Student: The target is a TonB C-terminal domain-containing protein from Bowmanella.

Its sequence: MRAVLLCALMGLSACQSTTELAPEQDNGLPYLDLTAEQSLKPESPYWQISKHTYPSYPVSAAKDGLSGCVKLAFGINTQGQPEGYKVVASYPPGVFDQKAAQALSQWRWGPGANNSQRQPVFTQTQLDFMVEGAKNLAEAEENCGYQHNRRF

The starting nanobody: QVQLQESGGGLVQAGGSLRLSCAASGNTGRIEFYGWYRQAPGKEREFVAGIATDGDTDYADSVKGRFTISRDNAKNTVYLQMNSLKPEDTAVYYCAVRAYSYSSGRPLKYYWGQGTQVTVSS

Structure prediction before any mutation:
């Protein structure tokens, strides 16, 4: 558990978390957990991206000239919409999380070739905030894997 | 390429006001950030104010409450309203823009203007 742990005991909603959890089911279908994979492939049999936008770059990061990334775990519900999220990792910690979540909220998927039932899934992806000439570029490349994860 | 043209600088008495403008033209792609920076003689270039496309703003402490950044998305133009100017605000002011190229997955590129002189006399 990576979130701020302010509660030592279970049962009460006194804890604060950096996540928005998806429900256990959607339209009576339990979520299939695909988070062992890094992200859905473009040809995924479950869901294929239909609307994808890049995140906004935070003004605070511009002040410091920072590159970074956020890895989010999230659900895709039966309507092809994102449901909940959890910050699995981020670099620098906390800097890009909100903008990453905001971008994710705008993404949409259509059902893949073998998904006429619209099976909801949990998955994950990385959102990059790569900036040319960033002060921390070498460290960001190490933590975020830009040269290994770049797509064209 | 993105080209930036600053305007609105000049000489002003302490306590006065100026409004800087910066128009972005050319193949702008998707602009994610406009910024104003300044450099006084013998000093490092410093951040003054910035505005992201979602409306978030930030200011250097030394100008907070006196300077206001704004933008006109239809004109790809950013403005800096500078009020209550002080002699220590004297500097060359640079516009900066960060934009994605149209190619997916490319880094945000930093574009700079040539600068406009602001001189505040006592």
């Amino acid at each position: 558990m990576r979130a701020v742990l302010l509660c030592a005991l279970m049962g009460l909603s006194a804890c604060q978390s950096t996540t928005e959890l998806a429900p256990e089911q959607d339209n009576g279908l339990p979520y299939l957990d695909l988070t062992a994979e890094q992200s859905l492939k473009p040809e995924s049999p479950y869901w294929q991206i239909s609307k994808h936008t890049y995140p906004s770059y935070p003004v605070s990061a511009a002040k410091d000239g920072l590159s970074g990334c956020v890895k989010l775990a999230f659900g895709i519900n039966t309507q092809g919409q994102p449901e909940g999220y959890k910050v699995v990792a981020s670099y620098p910690p906390g800097v890009f999380d909100q903008k990453a979540a905001q971008a994710l909220s705008q993404w949409r998927w259509g059902p893949g070739a073998n998904n006429s039932q619209r099976q909801p899934v949990f998955t994950q992806t990385q959102l990059d905030f790569m900036v040319e000439g960033a002060k921390n570029l070498a460290e960001a490349e190490e933590n975020c894997g830009y040269q290994h994860n770049r797509r064209f | 390429q993105v080209q930036l043209q600053e305007s609105g600088g000049g000489l002003v008495q302490a306590g006065g006001s100026l409004r800087l403008s910066c128009a972005a033209s050319g193949n702008t792609g998707r602009i994610e950030f406009y910024g104003w920076y300044r450099q006084a003689p013998g000093k490092e270039r410093e951040f003054v104010a910035g505005i992201a496309t979602d409306g978030d703003t930030d200011y250097a402490d030394s100008v907070k409450g006196r300077f206001t950044i704004s933008r006109d998305n239809a004109k790809n133009t950013v403005y800096l309203q500078m009020n209550s100017l002080k002699p220590e605000d004297t500097a060359v002011y640079y516009c900066a823009v960060r934009a994605y190229s149209y190619s997916s997955g490319r880094p945000l590129k930093y574009y700079w203007g040539q600068g406009t002189q602001v001189t505040v006399s006592s």

All structures and outcomes here are computational predictions, untested by experiment.

What does Leu108Ser in the binder do?

Tutor: It is predicted to be neutral, and is not kept. In CDR3, Leu108 rests against target Tyr57 and Val131. Serine gives up that packing but retains the backbone-to-backbone hydrogen bonds with target Met130 and Glu132. Binder Arg98 also gains a hydrogen bond to the Met130 backbone, which may compensate.

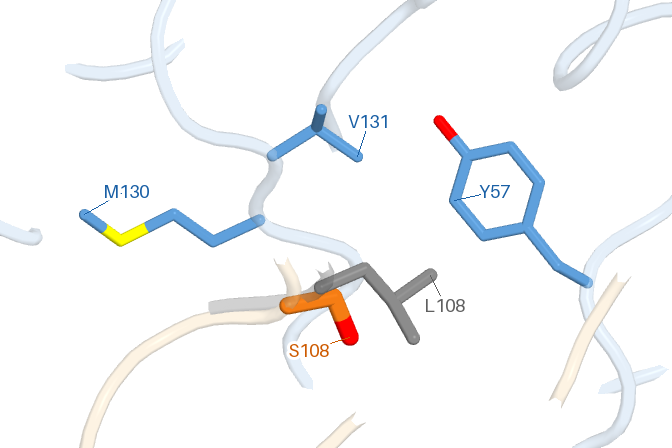
Leu108Ser, with the old side chain gray, the new one orange, and target Tyr57, Met130 and Val131 blue. Only one of the repeated predictions is pictured each time, with dashes for its possible hydrogen bonds; some don't hold up in repeat predictions, and the text doesn't count them.

Student: What about Arg30Tyr?

Tutor: The modelled interface deteriorates, so arginine stays. This CDR1 residue lies against target Tyr54 and hydrogen-bonds to its backbone. With tyrosine, the binder cannot be placed reliably, so it is only an inference that a stiff ring fails to reproduce that bond.

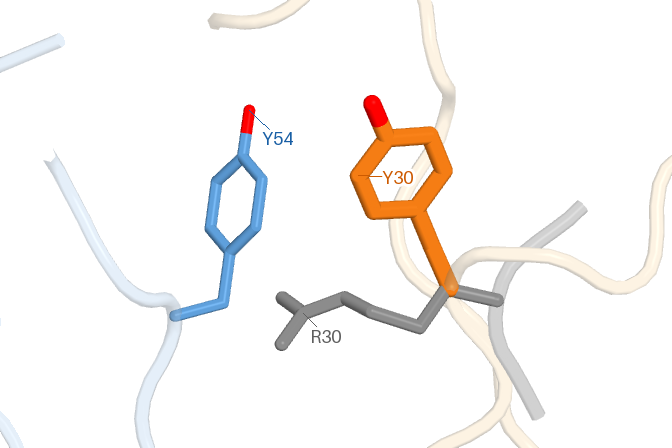
Arg30Tyr beside target Tyr54.

Student: And Ser103Gly + Arg106Pro?

Tutor: The pair is predicted to be strongly beneficial and gives the new parent sequence. In CDR3, position 103 has no lasting target contact either way. Arg106 only grazes target Phe152, whereas proline settles against target Tyr54 and Met130, plausible partners for its nonpolar ring. Binder Arg30 and Tyr100 gain hydrogen bonds to the target backbone at Pro55, and Arg98 at Glu132, although some contacts go, including binder Asp56's salt bridge to target Lys99. Proline may stiffen the loop while glycine eases a turn, but their contributions are not separated.

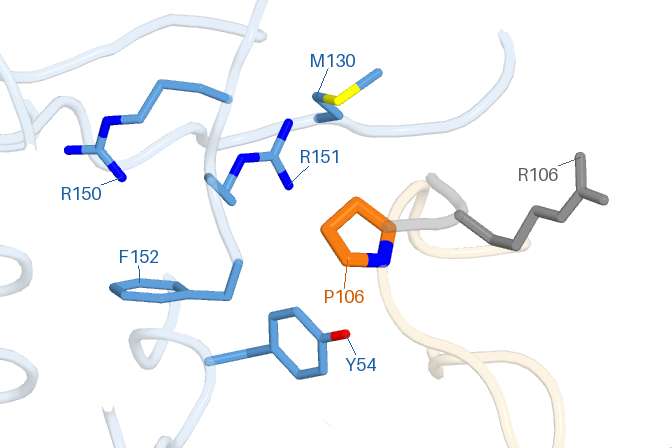
Arg106Pro with target Tyr54, Met130, Arg150, Arg151 and Phe152.

Student: How does Asp56Asn + Leu108Asn fare?

Tutor: It is expected to reduce affinity sharply, and is dropped. In the parent sequence, Asp56 of CDR2 touches target Val59, and Leu108 meets target Tyr57 and Val131. The edits remove a charge and a hydrophobic side chain, but the variant has no dependable binding geometry to show which matters.

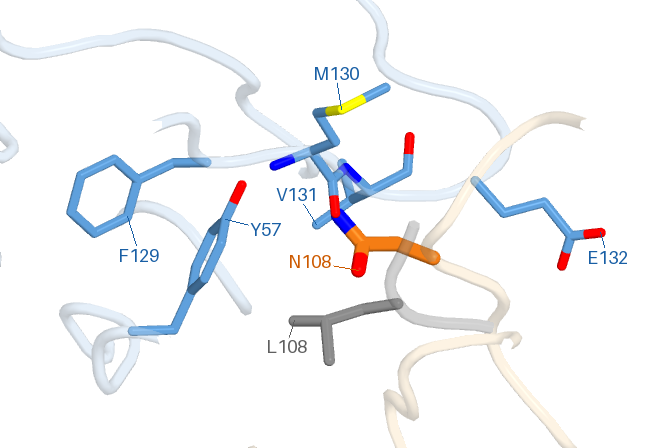
Leu108Asn, with the variant overlaid on the parent sequence's pose, near target Tyr57 and Phe129 through Glu132.

Student: What happens with Ile51Thr + Asp56Met?

Tutor: These CDR2 edits are predicted to be harmless, with no gain, so the parent sequence stands. Position 51 still only brushes target Val59, and methionine leans on that valine as aspartate does. The charge at binder position 56 therefore seems dispensable here.

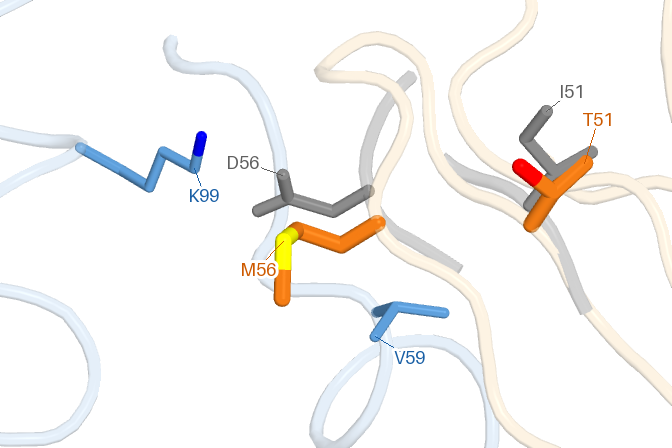
Ile51Thr + Asp56Met with target Val59 and Lys99.

Student: And Ala52Gln + Pro106Ala?

Tutor: The modelled interface deteriorates severely, and neither edit is kept. Before the edits, Ala52 in CDR2 sits against target Val59, and Pro106 against target Tyr54 and Met130. Glutamine may be too long and polar, or alanine may lose proline's packing and rigidity. The variant's placement is too uncertain to tell.

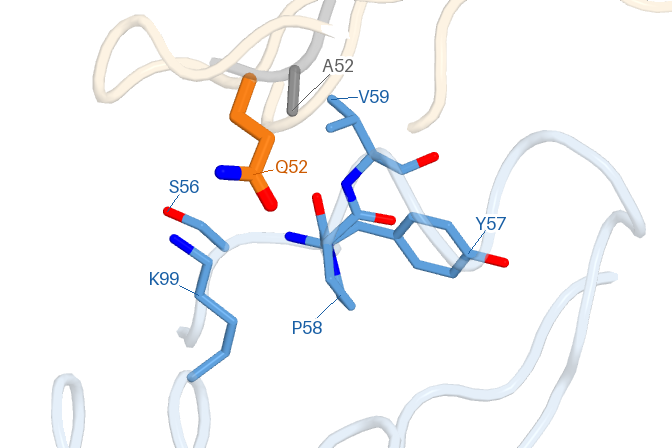
Ala52Gln with target Ser56, Tyr57, Pro58, Val59 and Lys99.

Student: What does Pro107Ile do?

Tutor: It is predicted to be neutral, so proline remains. Both residues contact target Val131 from CDR3, but isoleucine trades target Met130 for Glu132. Binder Glu32 and Lys109 also pick up contacts with target Ser56 and Glu132, respectively. The position appears to tolerate another nonpolar shape.

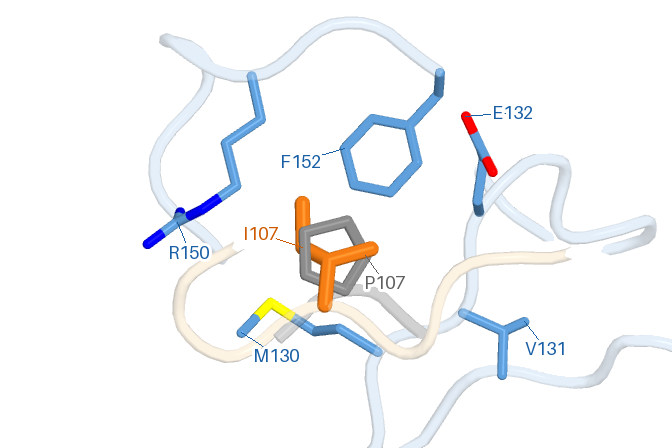
Pro107Ile with target Met130, Val131, Glu132, Arg150 and Phe152.

Student: How about Thr53Arg?

Tutor: This edit is expected to enhance affinity and joins the parent sequence. The contacts do not explain why, since threonine and arginine at this CDR2 position both merely skim target Ser56.

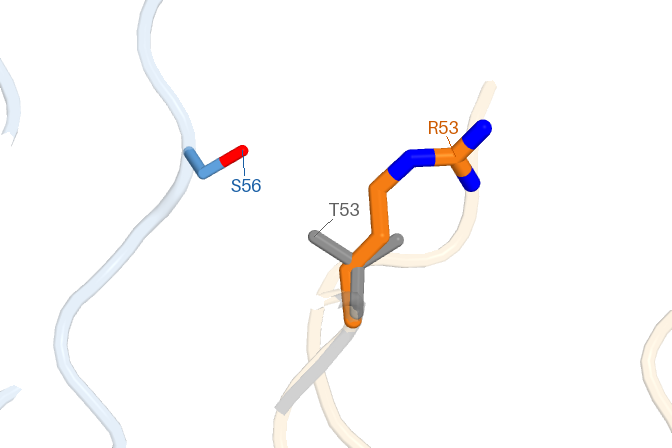
Thr53Arg beside target Ser56.

Student: And Phe33Trp?

Tutor: The modelled interface is about as good as before, and phenylalanine stays. Either ring at this CDR1 position packs against Val59, Ala62 and Lys63 on a target helix. Tryptophan adds a hydrogen bond to the Val59 backbone, but binder Arg30 and Glu32 lose theirs to the backbone of target Pro55 and Tyr57, perhaps cancelling the gain.

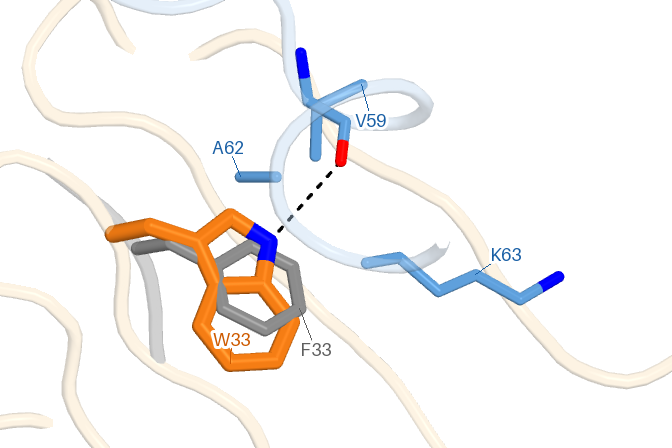
Phe33Trp with target Val59, Ala62 and Lys63.

Student: What comes of Arg30Phe?

Tutor: It is predicted to be deleterious and is set aside. Arg30 hydrogen-bonds to the backbone of target Tyr54 and Pro55, while phenylalanine has no side-chain donor and finds no stable contact. Binder Arg53 gains a bond to the Tyr54 backbone and Asp54 meets target Ser56, apparently without making up the loss.

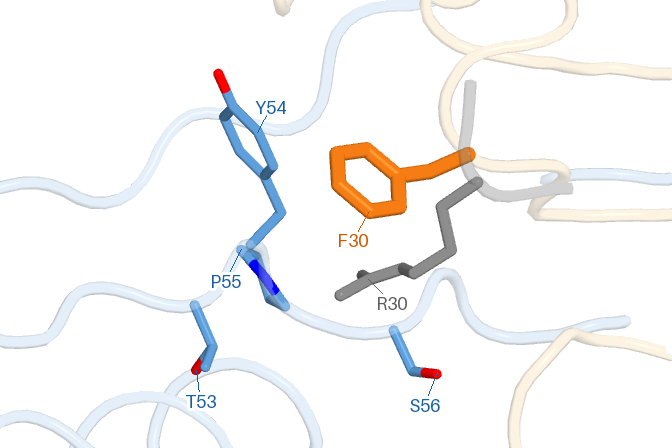
Arg30Phe with target Thr53, Tyr54, Pro55 and Ser56.

Student: What about Ala52Val?

Tutor: The modelled interface improves, and valine enters the parent sequence. Like alanine, it contacts target Val59, and its larger hydrophobic surface probably fits there more snugly. Binder Asp54 gains contact with target Ser56, while binder Arg30 and Glu32 lose hydrogen bonds to the target backbone at Pro55 and Tyr57.

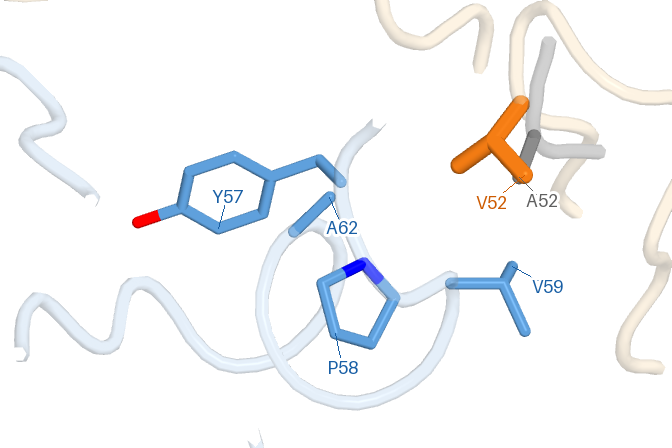
Ala52Val with target Tyr57, Pro58, Val59 and Ala62.

Student: And Arg98Lys?

Tutor: It is predicted to be harmful, so arginine is retained. From CDR3, Arg98 hydrogen-bonds to the backbone of target Ala62 and Glu132 and lies against Ala62 and Val131. Lysine keeps the charge but loses the Glu132 bond and the Ala62 packing, and binder Asp54 parts from target Ser56. Arginine's broad guanidinium group likely bridges sites that lysine's amine cannot.

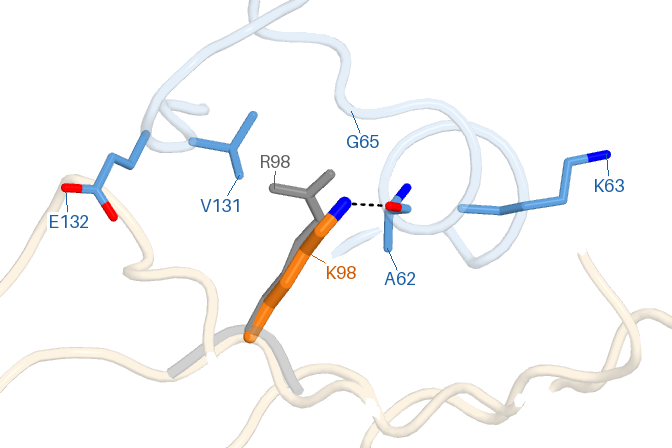
Arg98Lys with target Ala62, Lys63, Gly65, Val131 and Glu132.

Student: How does Arg30Phe + Lys109Leu fare?

Tutor: It is predicted to be helpful, and both edits carry forward. Lys109 in CDR3 hardly reaches target Glu132, whereas leucine packs against it, presumably along its nonpolar stem. Binder Glu32 gains hydrogen bonds to target Ser56 and the Tyr57 backbone. Phe30 again has no stable contact, but Arg30 in this parent sequence only grazes target Tyr54, so replacing it may now cost less. Leucine is never tried alone, so the credit belongs to the pair.

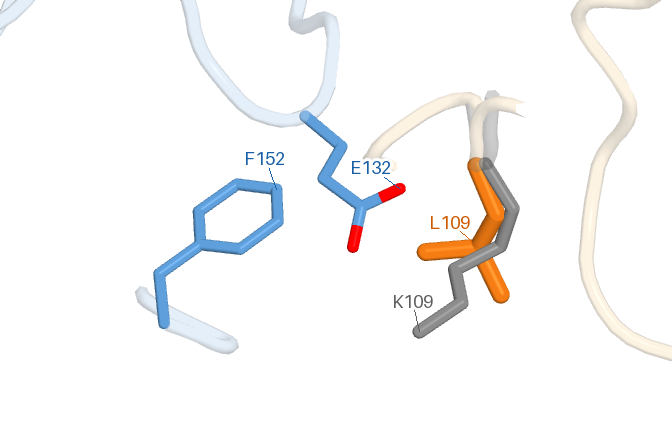
Lys109Leu with target Glu132 and Phe152.

Student: What does Gly50Val + Pro106Gly do?

Tutor: It is expected to reduce affinity greatly and is discarded. Gly50 in CDR2 scarcely meets target Val59, while valine reaches target Lys63, and binder Phe33 shifts from that lysine to target Tyr57. Glycine at 106 loses proline's packing against target Tyr54 and Met130, leaving faint contact with Met130 and Arg150. Crowding at the helix, a looser CDR3, or both could be responsible.

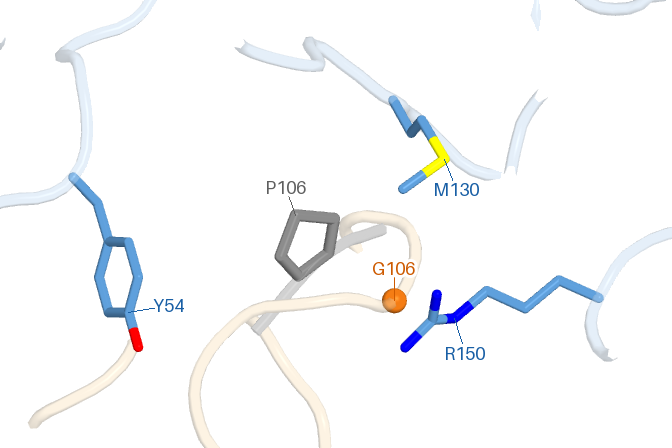
Pro106Gly with target Tyr54, Met130 and Arg150.

Student: And Phe33Leu + Tyr110Val?

Tutor: This variant is predicted to be strongly deleterious, leaving the parent sequence unchanged. Leucine keeps Phe33's contact with target Ala62 but loses Lys63. Position 110 in CDR3 hydrogen-bonds to target Glu132 through its own backbone either way. Binder Val52, Asp54 and Arg98 also lose contacts. The missing ring at 33 is a plausible cause, though Tyr110 could matter for loop shape.

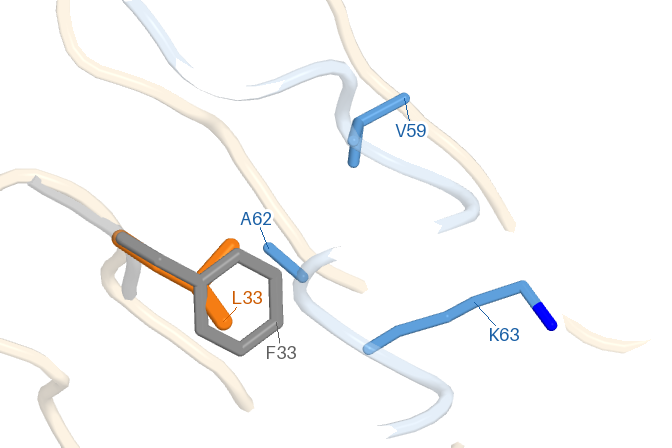
Phe33Leu with target Val59, Ala62 and Lys63.

Student: Which design is best overall?

Tutor: The one carrying Arg30Phe + Ala52Val + Thr53Arg + Ser103Gly + Arg106Pro + Lys109Leu. Its interface is confidently modelled and improves greatly on the start.

Its sequence: QVQLQESGGGLVQAGGSLRLSCAASGNTGFIEFYGWYRQAPGKEREFVAGIVRDGDTDYADSVKGRFTISRDNAKNTVYLQMNSLKPEDTAVYYCAVRAYSYGSGPPLLYYWGQGTQVTVSS

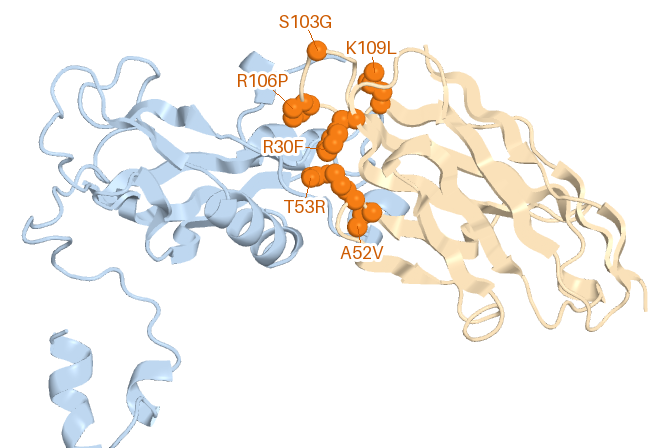
The final complex, with the target pale blue, the binder pale orange, and side chains that differ from the start as orange spheres.

Student: What does this target want from a binder?

Tutor: The predictions favor a largely nonpolar CDR3 stretch along target Met130 to Glu132. Binder Pro106 covers Met130 and, with Tyr100, target Tyr54. Binder Leu108 pairs its backbone with the target's, and Leu109 rests on Glu132. Isoleucine at 107 and serine at 108 are each tolerated.

At the target helix, they favor an aromatic ring at binder position 33, valine at 52 against target Tyr57 and Val59, and arginine at 98 linking target Ala62 to Glu132. Binder Phe47 rests on target Lys63, which forms a salt bridge with binder Asp58, while binder Asp54 and the replaceable Asp56 pair with target Lys99. The target backbone from Tyr54 to Tyr57 takes hydrogen bonds, supplied in the final design by Arg53 and Glu32.

The predictions disfavor lysine at 98, and an aromatic at 30 while arginine there still bonds to the target. They also disfavor Asp56Asn + Leu108Asn and the paired edits that remove Pro106 or the ring at 33, although no single edit in those pairs can take the blame.